Student: The target is a short-chain dehydrogenase, a D-alanine transfer protein from Bacillota: MELKNKKIVVTGGTSGIGLAFAKKLAAIGNQIIIGSRSKEKITEVVKYNKNISGHQVDVSNQESVERFYKQAIAEFKNIDIVINSAGIMRHYNLLDERVTPKKLQAEIQTNLVGTINIDQVFLPILRKQTESMIINVSSGLANLSSAAHPMYSASKAGVHMFTDALREQLHFAGEDHVHIVELVPPLVAETNLEKDVNSQNTPVNIKWSDLINEAIKGIEENSIRVDAGMAKEMRKMVQPILIKTKGN

The starting minibinder is: MTLQEQMEQLMREMREVLAEAAAAQQNEAVRIPAGALYQFVAELSYMAREVLFGESDEPDPEQEPASDASKRLNLRYFQSRFNALREMVRELQ

Here is the predicted structure of the unmutated complex.
């Protein structure tokens, strides 16, 4: 799919990888609607970025998602691409009796249910396009960090499995024109951890712009999974790390 | 050592290994695995800073600070993962 003159919706578009996608895609000739919970952050992004507009959405809230969809359709008429990058990451001690099941569900509701809500609501208009796409952002770090962030890890594993199931259903329905892409980013792109090391010899600088350019290439090639930055090499290496830290 | 001293030592050691992994990337024979290990240590360091010290690039006001019991548990977890990563970085030499 060529990423030019497309109408694109990005949830989580006010920070992180969602903002990076929104800015890059707008710069190369697309129209963008961003969604997030923060009206203030939306206003700031829209002020400085031509071809980006925005509306509030809480992806965990079905009624909010339905209002957001109606606003997007009123503005765009057609939608070519939906990017699900809204998410939260929290740490918990599951052994702490003060941690309740309700507190543990926030990441499930936002990261997983929120992705499902958006995909289900937008899928009918995406199916009507000659060619359309859903990009669901998962995480490559669930295997390494799962003990500290158990619900984040669970939610992102759920996004992976849901994305696979949706892709299979569209394929068996004969609707391969709706491309379903899982994007697997690193956690710490654009965090300035390199400042603490002060290393000028780090050729694998992970900037959002480089990660987004790599992701765009995989998307234009119709890849079903895009591992950005070092994520592919990290996935190959995670099993030896897990073996060395098990049961010691 | 105190819990605080153990946490600070882990962060210092992670910083040292980040420098080692960064330097290893100059060797073409190991540049790709050295880059992957750099990224693993960097991300582990970010998570440790967030959990153990409450430091985050995108603070969540609904995130409660870790208790001392939670810090002790997570310190063991982070140390275990770091020990494996440190060994792998040093084997590139």

Tutor: All structures and binding changes here are computer predictions, not laboratory measurements.

Student: Y77, in the binder's third helix, rests against target A147. Would Y77H make binding worse or better?

Tutor: Far worse, by prediction. The binder no longer settles into a reliable position. Histidine's smaller, more polar ring may cover this target loop poorly.

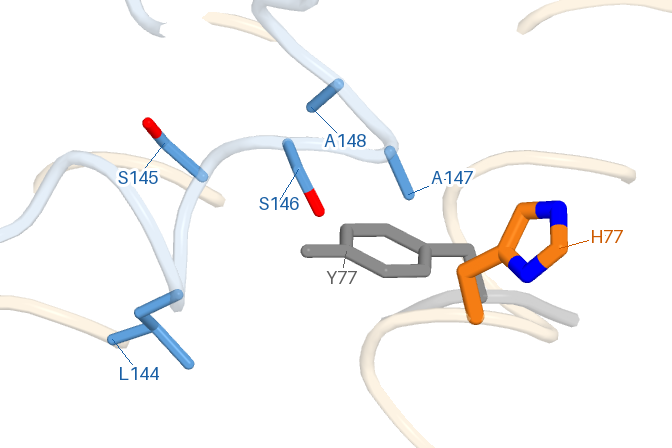
Y77H beside target L144 to A148, with the old side chain gray, the new orange and the target blue. Each close-up shows one of several predicted models, with close polar atoms joined by dashes; the description keeps to bonds found in a majority of the models.

Student: How does Y77Q, at that same contact, compare with the current lead, our starting design?

Tutor: It probably underperforms badly, again without a trustworthy placement. Both replacements can hydrogen bond, so tyrosine's broad aromatic surface may be what matters.

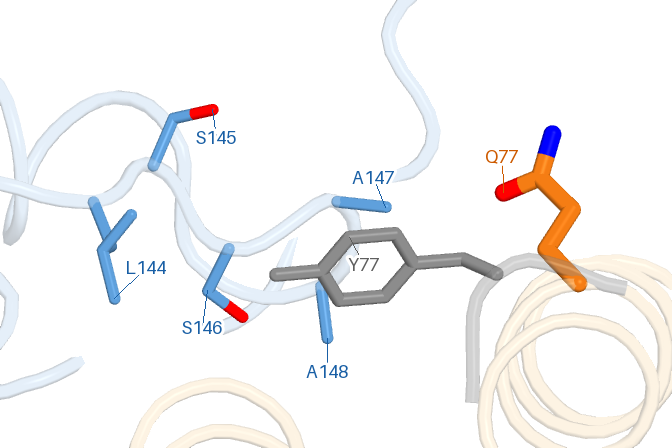
Y77Q beside target L144 to A148.

Student: In the second helix, A36 touches target E233, while E50 meets target H91 and hydrogen bonds to H149. Does A36R/E50Q strengthen the hold?

Tutor: No, predicted binding weakens. R36 reaches target M230 and forms a salt bridge with E233, and Q50 keeps the glutamate's contacts, but binder I32, Q39 and F40 lose packing. Arginine's bulk or the lost charge could be responsible.

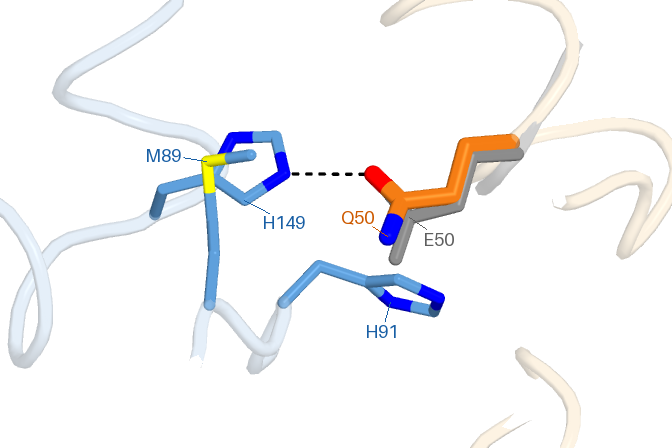
E50Q with target M89, H91 and H149.

Student: On that helix, L37 touches target M237, and E43 lies against target L187 and V188, hydrogen bonding to L187's backbone. Any penalty from L37V/E43P?

Tutor: Yes, a predicted penalty. V37 has no lasting contact, and P43 touches target L144, L187 and L193 without the hydrogen bond. Valine is shorter and proline strains helices, so either could contribute.

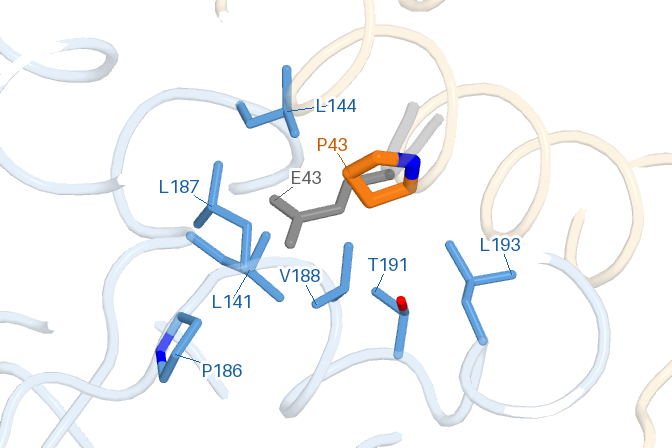
E43P amid target L144, L187, V188 and L193.

Student: Binder loop residue E58 only grazes target S15 and G16. Is E58D a gain-of-affinity substitution?

Tutor: No, predicted affinity drops sharply, and the binder's placement becomes uncertain. The charge is unchanged, and such faint contacts don't explain the loss.

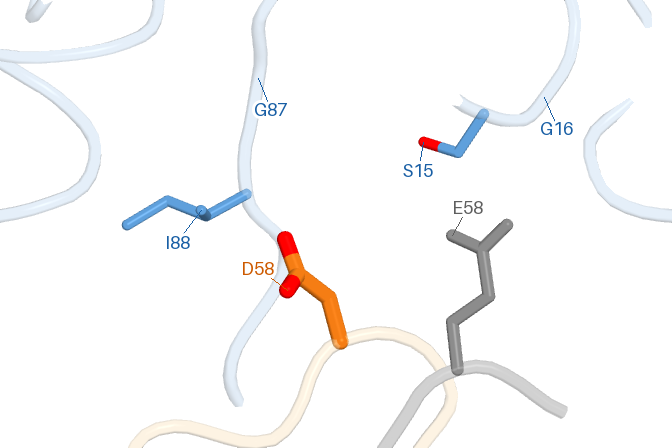
E58D overlaid on the current lead's pose, near target S15 and G16.

Student: In the third helix, S80 brushes target T245 and R81 hydrogen bonds to it. How would binding shift with S80A/R81Q?

Tutor: It would probably not shift, so the current lead stays. A80 and Q81 both skim T245, and Q81 also skims target I241. The hydrogen bond seems dispensable, though new second-hand contacts with target L193, from binder R15, L18 and S45, may compensate.

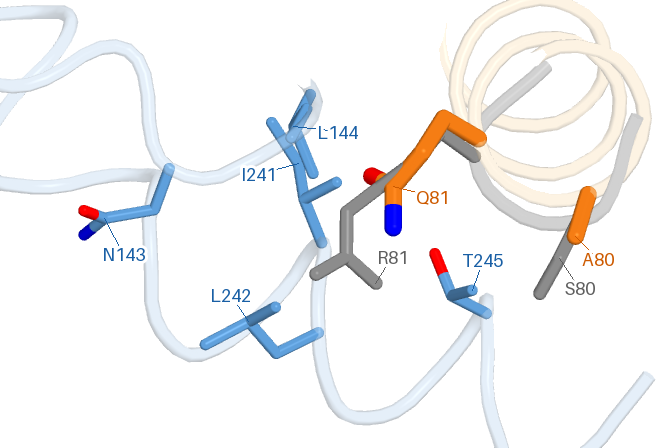
S80A/R81Q near target I241, L242 and T245.

Student: Q39, in the second helix, lies against target M230 and M234. Would Q39E make binding worse or better?

Tutor: Better, by prediction, and this candidate becomes the current lead. E39 keeps those partners, while binder A36 gains target M234 and M237, and binder F40 gains M237. The helix may sit more snugly, though the contacts don't show why a negative charge helps.

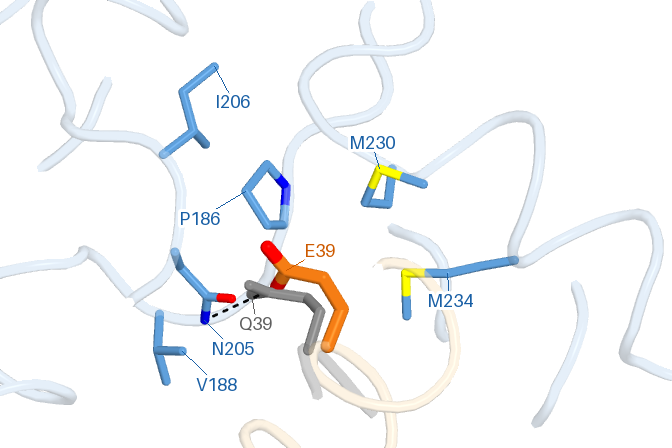
Q39E with target M230 and M234.

Student: M88, in the third helix, nestles against target I241 and K244. How does M88R compare with the current lead?

Tutor: It probably underperforms by a wide margin. R88 hardly reaches target M237 and I241, and binder A36 and E39 lose target M234. A positive charge likely suits neither the greasy isoleucine nor the neighboring lysine.

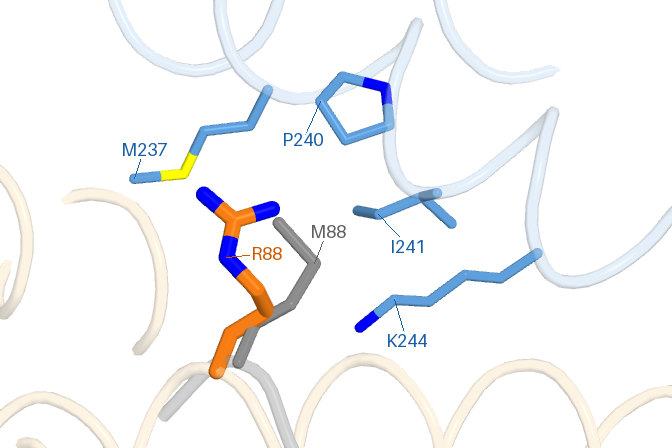
M88R with target M237, P240, I241 and K244.

Student: Back to E50, against target H91 and hydrogen bonded to H149. Does E50G strengthen the hold?

Tutor: No, predicted binding gets much weaker. G50 scarcely meets H91, and the hydrogen bond disappears. Losing the side chain probably removes an anchor, and glycine may also loosen the helix.

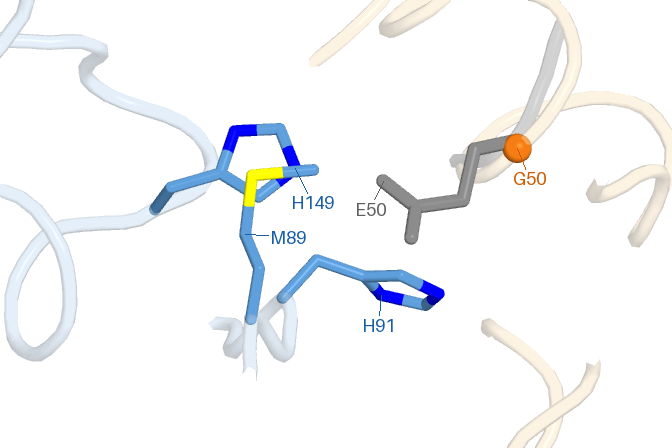
E50G with target M89, H91 and H149.

Student: L18, in the first helix, touches target V197, and N74, in the third, touches target A148. Any penalty from L18R/N74F?

Tutor: None; it's a predicted bonus, and both substitutions join Q39E in the current lead. R18 forms a salt bridge with target E194, and F74 spreads across target Y92, N93 and A148. Charge pairing and broader packing could each help, but this candidate can't separate them.

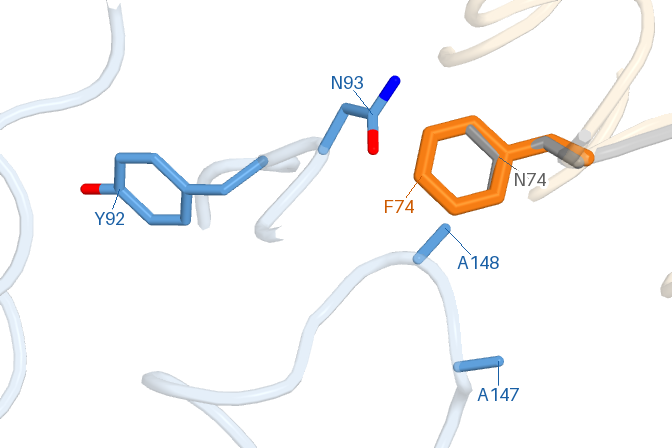
N74F with target Y92, N93, A147 and A148.

Student: I32, in the second helix, leans on target E233. Is I32T a gain-of-affinity substitution?

Tutor: No, it reduces predicted affinity. T32 merely brushes target M230, and binder E39 and F40 lose packing. Isoleucine's larger nonpolar side chain may steady this stretch of helix.

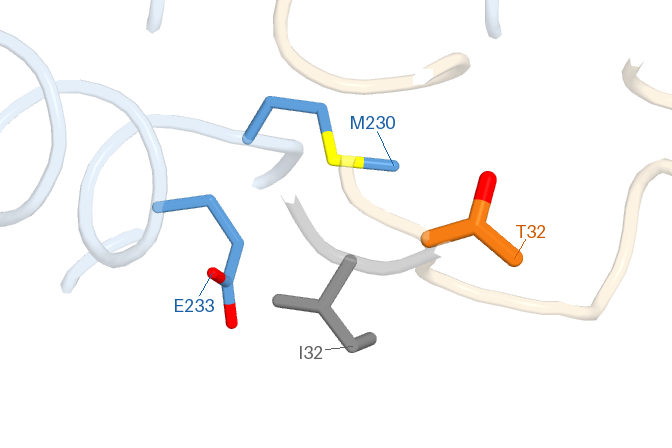
I32T with target M230 and E233.

Student: Nearby, F40 sits among target L144, M234, M237 and I241. How would binding shift with F40V?

Tutor: It would likely weaken greatly. V40 retains M234 and picks up target V238, but loses the rest. Valine is probably too small to fill this hydrophobic hollow.

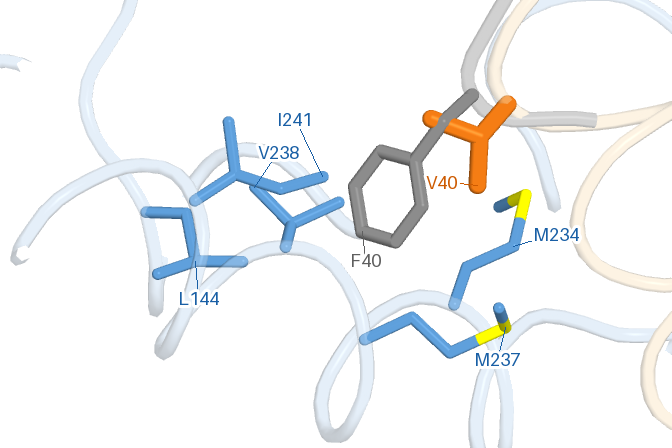
F40V among target L144, M234, M237, V238 and I241.

Student: E50 still pairs with target H91 and H149. Would E50K make binding worse or better?

Tutor: Worse, by prediction. K50 only grazes H91 and has no bond to H149. Glutamate and glutamine can accept a hydrogen bond, whereas lysine's side chain cannot, which may explain why they keep that contact and lysine and glycine lose it.

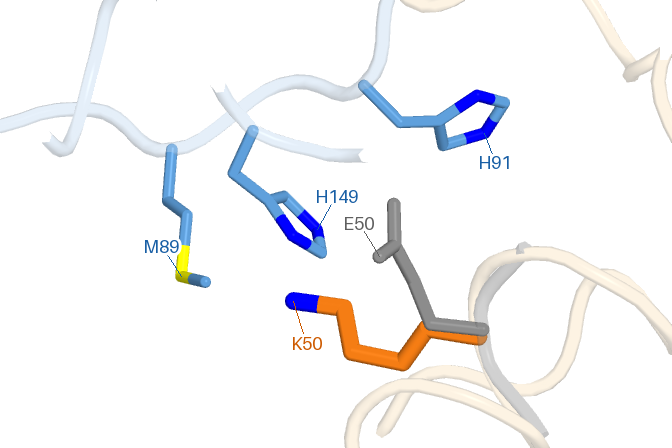
E50K with target M89, H91 and H149.

Student: F74 covers target Y92, N93 and A148. How does F74I compare with the current lead?

Tutor: It probably underperforms. I74 keeps only A148, and the binder loses R18's salt bridge and Y77's hydrogen bond to the backbone of target A147. Like the original asparagine, isoleucine misses Y92 and N93, suggesting that the ring's reach matters.

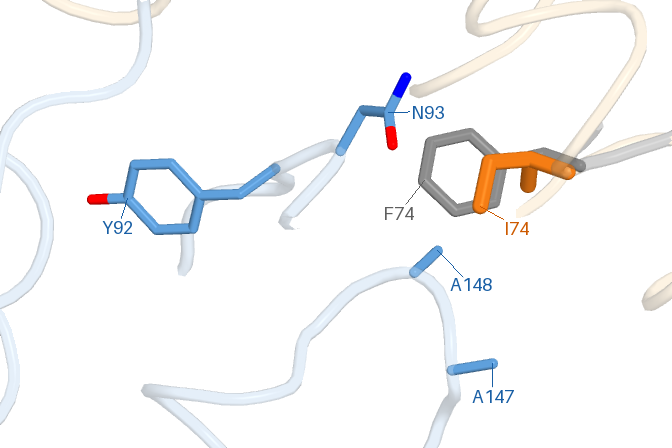
F74I with target Y92, N93, A147 and A148.

Student: Which design comes out best overall?

Tutor: The one carrying L18R/Q39E/N74F, predicted to bind far better than the start, with a confidently modelled interface: MTLQEQMEQLMREMREVRAEAAAAQQNEAVRIPAGALYEFVAELSYMAREVLFGESDEPDPEQEPASDASKRLFLRYFQSRFNALREMVRELQ

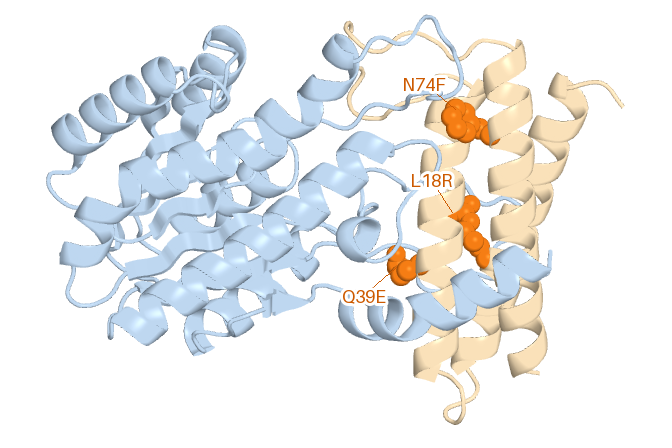
The final complex, with the target pale blue, the binder pale orange and side chains differing from the start as orange spheres.

Student: So what does this target want from a binder?

Tutor: The predictions favor large hydrophobic side chains: binder F40 against target L144, M234, M237 and I241, with I32 and M88 packing along the same target helix. They also favor aromatic rings at binder 74 and 77, covering the target loops around Y92 and A147.

Among polar binder positions, they favor glutamate at 50 for target H91 and H149, at 39 beside target M230 and M234, and, for unclear reasons, at 58. R18 opposite target E194 looks useful, though it only appeared together with F74, while 80 and 81 seem tolerant.

They disfavor shrinking the hydrophobic anchors, arginine at 88, and glycine or lysine at 50. Arginine at 36 and proline at 43 are also suspect, though each came with another substitution.